# A helical minibinder against a Cypionkella coat protein

A phenylalanine in a loop near the C-terminus was the landmark of the site on this target, a coat protein from Cypionkella. Beside it lay a helix rich in glycine and alanine, whose small side chains left the backbone accessible. All structures and outcomes here came from computer prediction, and none was measured.

Target: MATYRHDWELGPVSPTVTALRAMAILQARPNDIFPFTVSGRGGVSSIRLGIIYDLIDTVGPFNNMGTGSDPVQVSVVTSLMFTFNTLAGHHRGAGQTISFECAEVGGNVQLSQYGTYVSTLAHPLTSLFNLGANAGASGAWALQAHNLRLALGIATVPVRFTVW

Starting binder, 66 residues: SDLEEILEEIERVIVLIKEEIEKVRRRKEDDDDDDEEDEEDEKLLKKFLKYFEKFYRILMKVEKNQ

Here is the predicted structure of the unmutated complex.
């Protein structure tokens, strides 16, 4: 089982830039912040405990080799974090987690993404596919941090990755 | 930095995709016209290449504006 963690400094703590507000924005409007579509089953648009979400094109072209969506279920929600658990049909298989957490560290708001992987993608180009999916995931989390900085009013240059 | 390391990984993936496309092209030059797997592999690899080249450019823009 492999683990990963990315920590991104969003900006200095202020009345309008707090860990609670950053997480509230992310949970309320995940489709503004995730660099891919987060489609809640039953038409749910926010992050809510127990809801299943179809993540669309999370690894770009690699999703087209599977179901086209990556089902996850929210297993934990607090004011500062939430967790996705992967379900069967996800390109990485069931039983993996990724958590998104905001904290105030040294006078700055920090976004963290961390989780575990227990399987590899099944594909004829498995080595290249795994490398690509891992690099793509790391890049997606960098872009998520930038999008949250935009929503907080800290970043000012929009970056759109809508090709997937 | 974390973003610099991610950019280097994506660049390495781009290089590997280009190398794999060249391998597929060489197999097709053997004039094996019944190998549909090579044709589909080349199409998929070209999609991967376009995706990662665009992703690289987008993340470079993020880096320059941090």

The binder had two helices. Helix 1 ran from the target's W8 along the target helix to L125. Helix 2 ran from the target's loop around P61, across the same helix, to the landmark F161. Mutations always refer to the binder.

## The middle of helix 2

The first mutant combined F48M and F55L. F48 had rested against the target's P61, F62 and F129, and F55 against G136, G139 and F161. Predicted affinity increased, and both mutations were kept. M48 retained the same partners, while L55 touched G139 and F161. Non-aromatic hydrophobic side chains may have fitted more easily, though neither was tested alone.

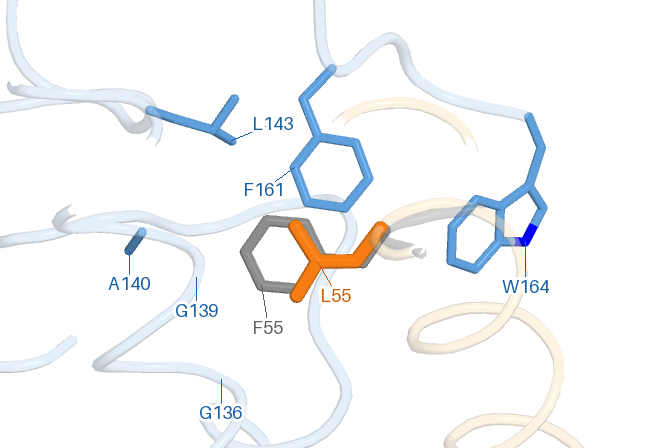
F55L beside target G136, G139 and F161, with the old side chain gray, the new one orange and target residues blue, as in all close-ups. Dashes in these pictures mark polar contacts in a single prediction; the text counts only contacts that most of the models share.

Next came I10G, F52Y and I58H. I10 had grazed the target's A135, F52 had covered F62, G132, A135 and G136, and I58 had met V159 and F161. This mutant was predicted to bind much more weakly. Y52 and H58 hydrogen-bonded to the target backbone, but G10 had no lasting contact, and binder residues 51, 54 and 55 lost F161. The new bonds apparently could not offset the poorer packing, and glycine may also have destabilized helix 1.

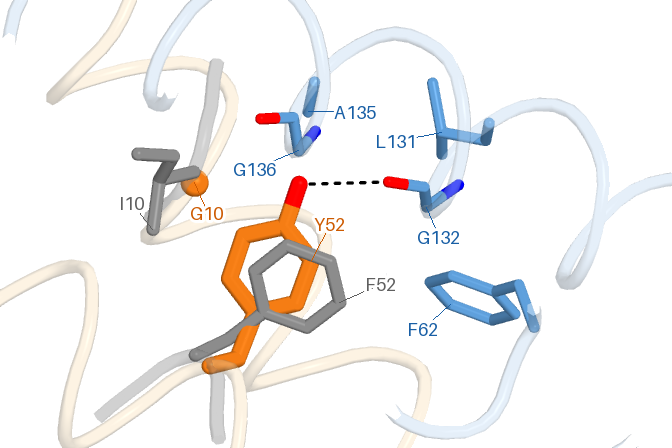
F52Y and I10G near target G132, A135 and G136.

Y51I was paired with V62N. Y51 had bridged the target's V59, G60 and P61 to F161 and W164, while V62 had touched H146 and V159. Predicted affinity fell sharply. I51 reached only V59 and P61, N62 shifted to F161, and the binder's K54 and L55 lost that ring. Isoleucine was probably too short to span both loops, although the polar N62 may have shared the blame.

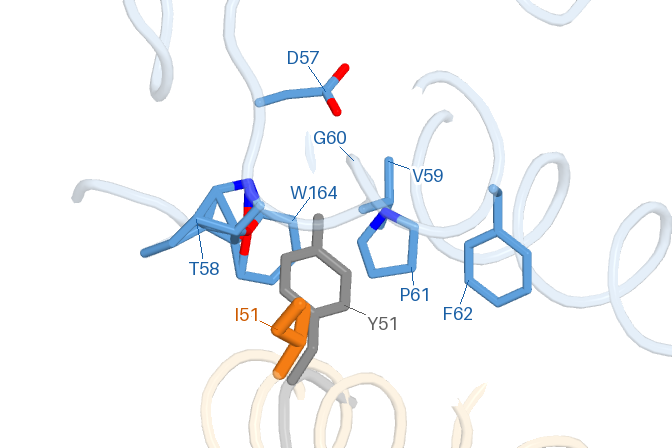
Y51I beside target V59, G60, P61 and W164.

## Position 9 and the target helix

E9L and I17Q replaced residues lying against the target's A135 and L128, respectively. The mutant was less likely to bind, by the model. L9 added L131 to its partners and Q17 still touched L128, so the contacts did not explain the decline.

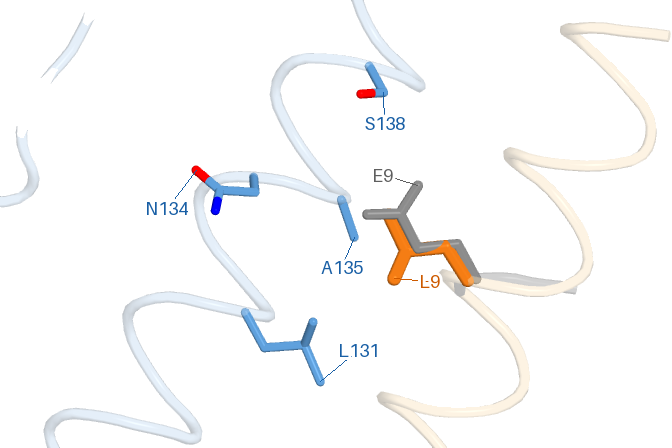
E9L near target L131 and A135.

Another mutant joined E9M, again opposite the target's A135, with L44K, whose leucine had touched F129. Predicted affinity was lower. M9 stayed on A135, K44 made no persistent contact, and the binder's K54 lost F161. Weaker hydrophobic packing was a plausible cause, though neither mutation was isolated.

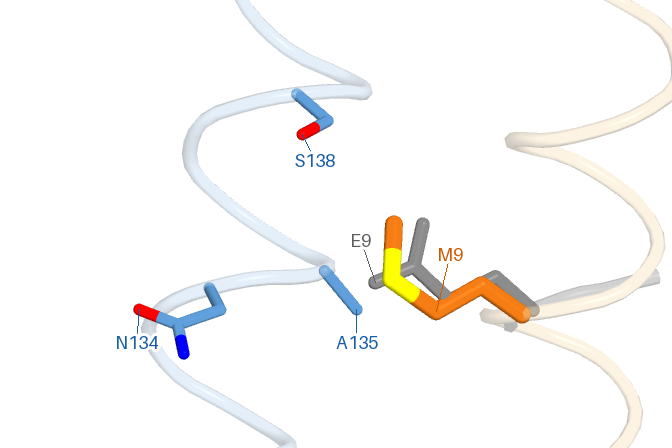
E9M near target N134, A135 and S138.

E9S, K54L and L55K followed. E9 had touched the target's A135, K54 had lain along F161 and W164, and L55 had met G139 and F161. The model predicted far weaker binding. All three new side chains only brushed the target, and the binder's Y51 lost F161 too. Lysine at 55 probably suited its hydrophobic surroundings poorly, but the other mutations may have contributed.

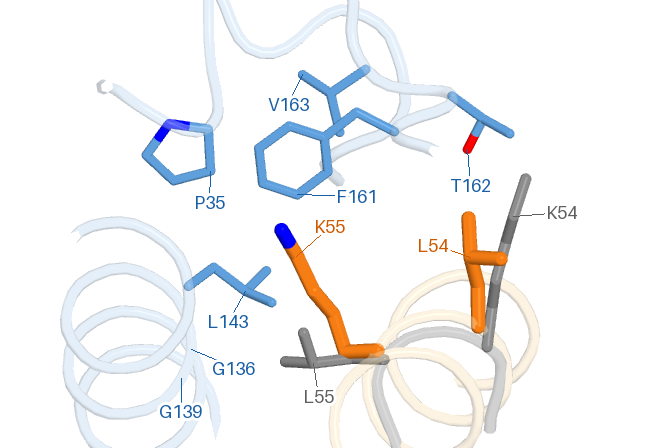
L55K and K54L near target G139, L143, F161 and T162.

## The W8 strand and the backbone at G132

D2M and F52H changed an aspartate beside the target's W8 and a phenylalanine over F62, G132, A135 and G136. This mutant was predicted to bind more tightly and became the best design so far. M2 extended along H6, D7 and W8, and H52 hydrogen-bonded to the backbone of G132. Either could have helped. Y52 had also bonded to that backbone in a much poorer mutant, so such a bond alone did not guarantee a gain.

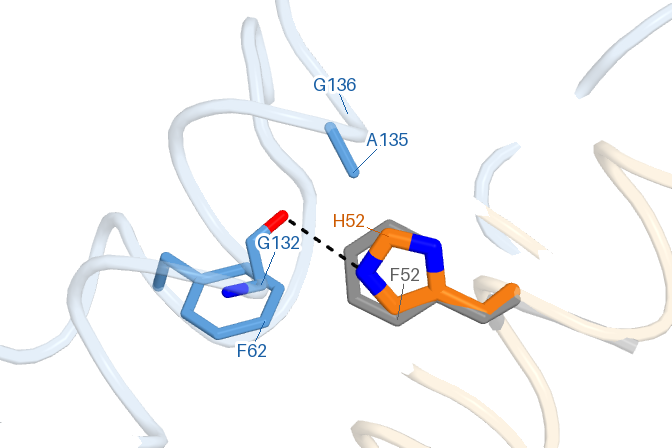
F52H beside target F62, G132 and A135.

## The V159 patch and the binder's other faces

I58V shortened a side chain touching the target's L143, V159 and F161, and M60R replaced one with no regular partner. Predicted affinity was essentially unchanged, and neither mutation was kept. V58 held the same partners and R60 stayed clear of the target, suggesting that isoleucine's extra carbon was dispensable.

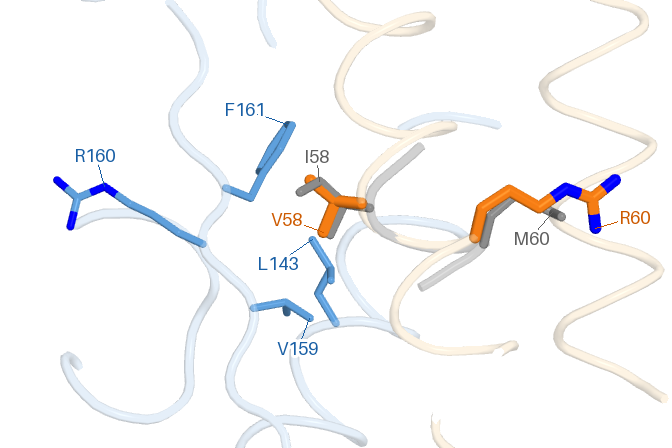
I58V and M60R, with target L143, V159 and F161.

L7I and V15E altered two helix 1 residues outside the interface. The mutant was about as likely to bind, by the model, and was not carried forward. Neither new side chain engaged the target, which probably explained why even a new charge was tolerated.

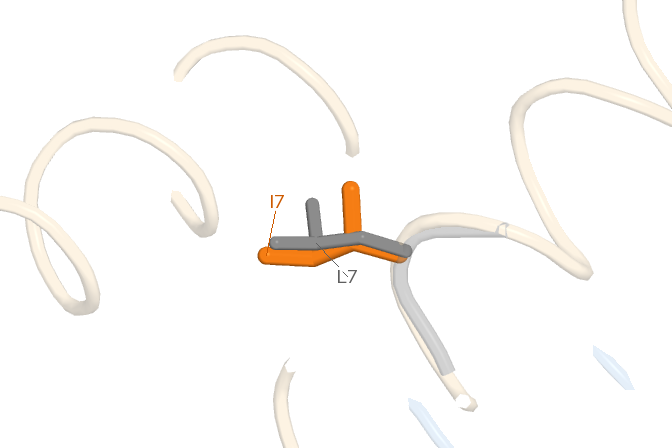
L7I, with no target residue near enough to be drawn.

## The two ends of the interface

E20M and V62T were tried together. E20 had lain against the target's L125 and L128, and V62 against H146 and V159. Predicted affinity decreased. M20 kept only L128, while T62 retained both partners. The lost L125 contact could have been responsible, as could a hydroxyl placed beside the hydrophobic V159.

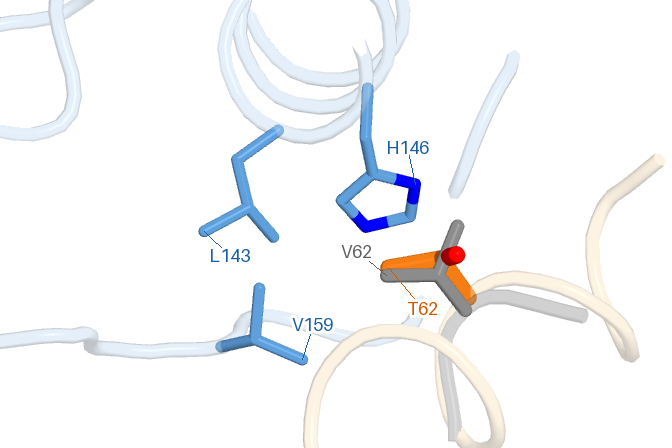
V62T near target L143, H146 and V159.

I17A, I58V and N65S each shortened a side chain. I17 had touched the target's L128, I58 had met L143, V159 and F161, and N65 had reached V157. Predicted affinity was higher, making this the best design so far. A17 only skimmed L128, while V58 and S65 kept their partners. Elsewhere, the binder's R12, L44 and L45 gained L131, P61 and F129, respectively. Less bulk may have let the helices settle differently. I58V had appeared neutral alongside M60R, which pointed tentatively to the other two mutations.

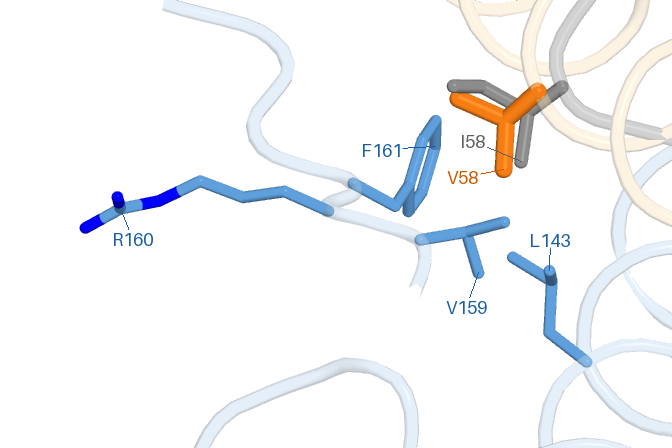
I58V among target L143, V159 and F161.

I10K and V58Y came next. I10 had sat on the target's A135, and V58 against L143, V159 and F161. The mutant was far less likely to bind, by the model, which could not place it reliably on the target. Its contacts therefore could not be interpreted. Crowding by tyrosine and a charge against A135 were both possible causes.

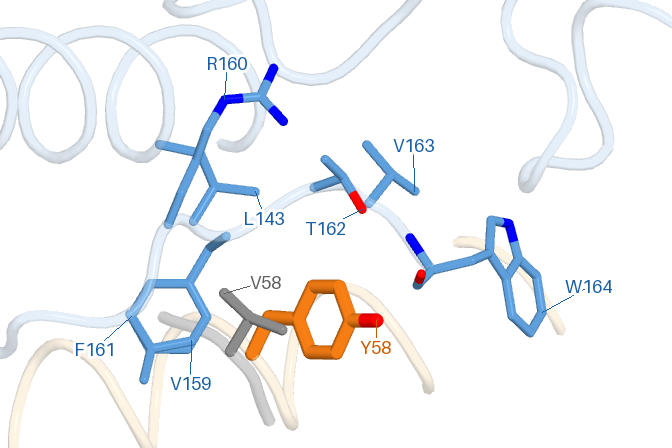
V58Y with target L143, V159 and F161.

M2W, L3Q and L16A all lay in helix 1. M2 had touched the target's H6 and W8, L3 had grazed W8 and A142, and L16 had met L128. Binding was predicted to be weaker. W2 traded H6 for A142, Q3 lost contact, and A16 remained on L128. The binder's Y51 also lost a hydrogen bond to the backbone of T58. The larger ring perhaps failed to compensate for the loss of two leucines.

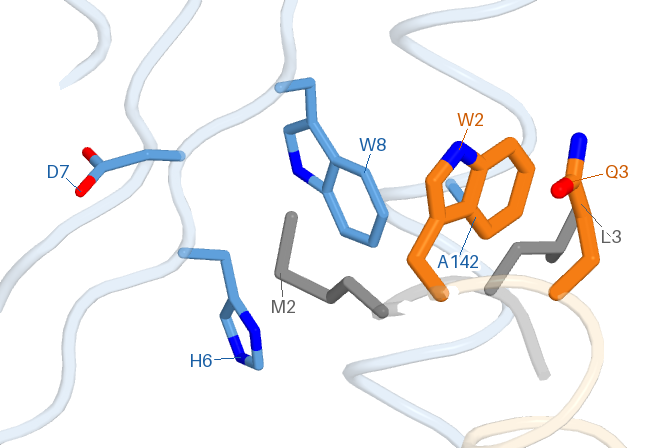
M2W and L3Q near target H6, W8 and A142.

## Around G139 and F161

L55Y was combined with L59V. Both leucines had touched the target's G139 and L143, and L55 had also reached G136 and F161. Predicted affinity dropped. Y55 met G139, A140 and F161, V59 made only slight contact with G139, and neither reached L143. As in the first mutant, leucine at 55 seemed to fit better than a ring, though the shorter V59 may also have mattered.

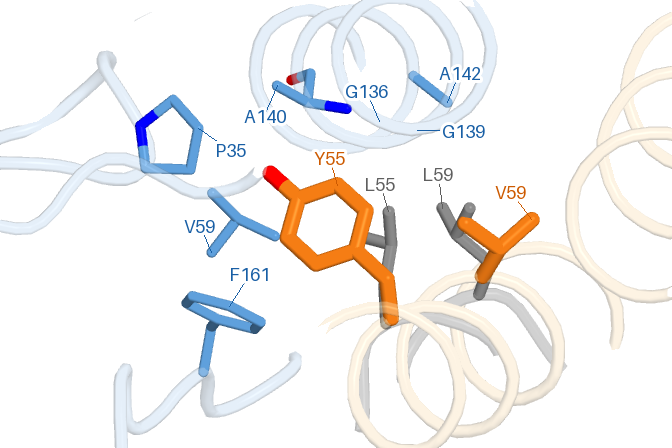
L55Y and L59V near target G139, A140 and F161.

H52F restored the starting residue in place of the histidine bonded to the target's G132, while V58R replaced the valine against L143, V159 and F161. This mutant was predicted to bind more weakly. F52 covered G132, A135 and G136 but could not form the hydrogen bond. R58 bonded to the backbone of T162 and W164 while giving up L143 and V159. As with H58, polar bonds seemed a poor exchange for hydrophobic packing, although the change at 52 confounded the comparison.

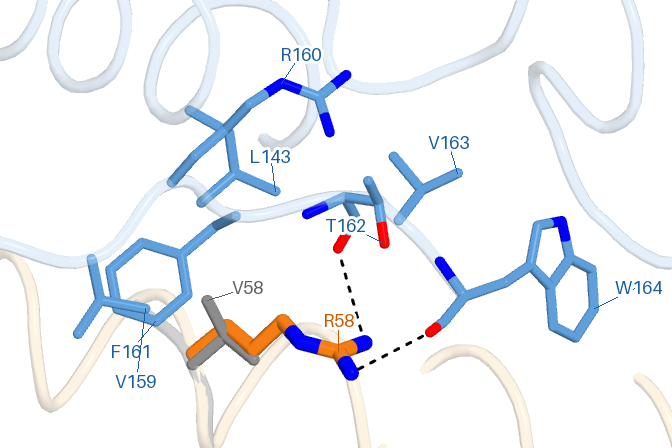
V58R near target F161, T162 and W164.

R12Q, L55I and L59F formed another mutant. R12 had touched the target's L131, L55 had spanned G136, G139, L143 and F161, and L59 had met G139 and L143. Predicted affinity was much lower. Q12 kept L131 and F59 added A142, but I55 retained only G139. Isoleucine branches closer to the backbone than leucine and may have fitted badly, or the bulky F59 may have displaced it.

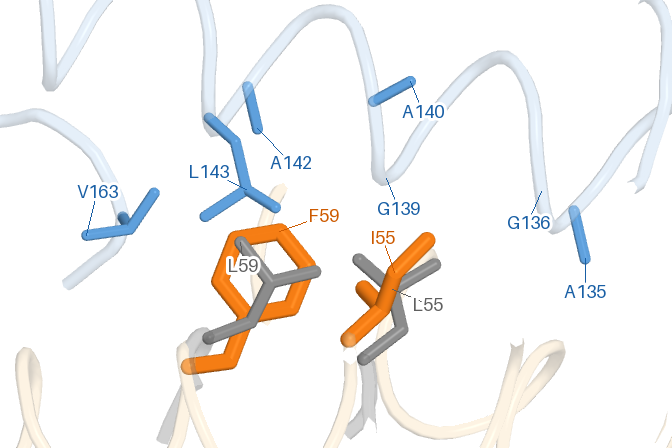
L55I and L59F near target G139, A142 and L143.

## The rim at H6 and M65

M2E and L44R introduced charges where M2 had touched the target's H6 and W8, and L44 had touched P61, M65 and F129. Predicted affinity hardly moved, and the mutations were not kept. E2 hydrogen-bonded to H6 and stayed on W8, while R44 retained M65 and F129. These rim positions seemed able to accommodate a charge when the side chain kept some contact, as K44 had not.

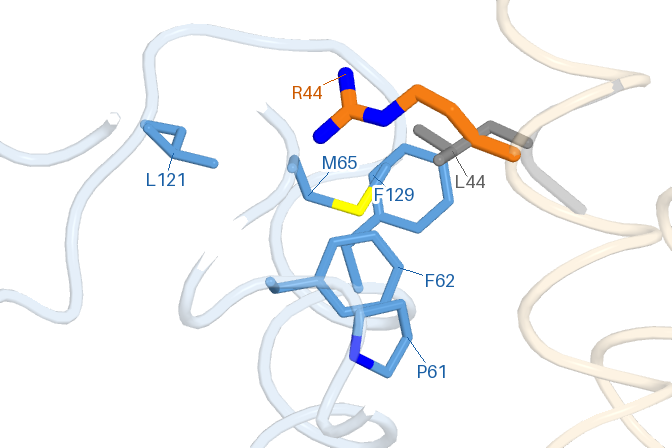
L44R beside target P61, M65 and F129.

## What the target wants from a binder

The best design overall carried D2M, I17A, F48M, F52H, F55L, I58V and N65S. It was predicted to bind far more tightly than the starting design, and its interface was modelled with confidence.

Final binder: SMLEEILEEIERVIVLAKEEIEKVRRRKEDDDDDDEEDEEDEKLLKKMLKYHEKLYRVLMKVEKSQ

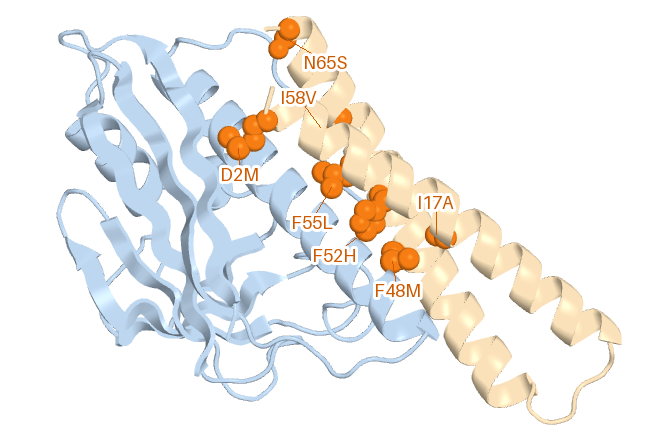
The final complex, with the target pale blue, the binder pale orange and side chains that differ from the start shown as orange spheres.

Because mutations always came in groups, the preferences at single positions remained inferences. The predictions favored a core built around the target's F161 by the binder's Y51, K54, L55 and V58. This meant tyrosine at 51 to bridge the two loops, a long side chain at 54, leucine at 55, and valine or isoleucine at 58. Around that core they favored methionine at 48 against P61, F62 and F129, histidine at 52 against the G132 backbone, leucine at 59 and valine at 62.

On helix 1, the predictions favored hydrophobic I10 and L16 against the target helix and retention of E20, with alanine sufficient at 17. Positions 2 and 44 at the rim, and 15 and 60 outside the interface, appeared able to accept charge. The changes to avoid were glycine or lysine at 10, lysine, isoleucine or a ring at 55, large or polar residues at 58, and polar residues at 62. Above all, the predictions disfavored loosening the hydrophobic packing around F161, even in exchange for new hydrogen bonds.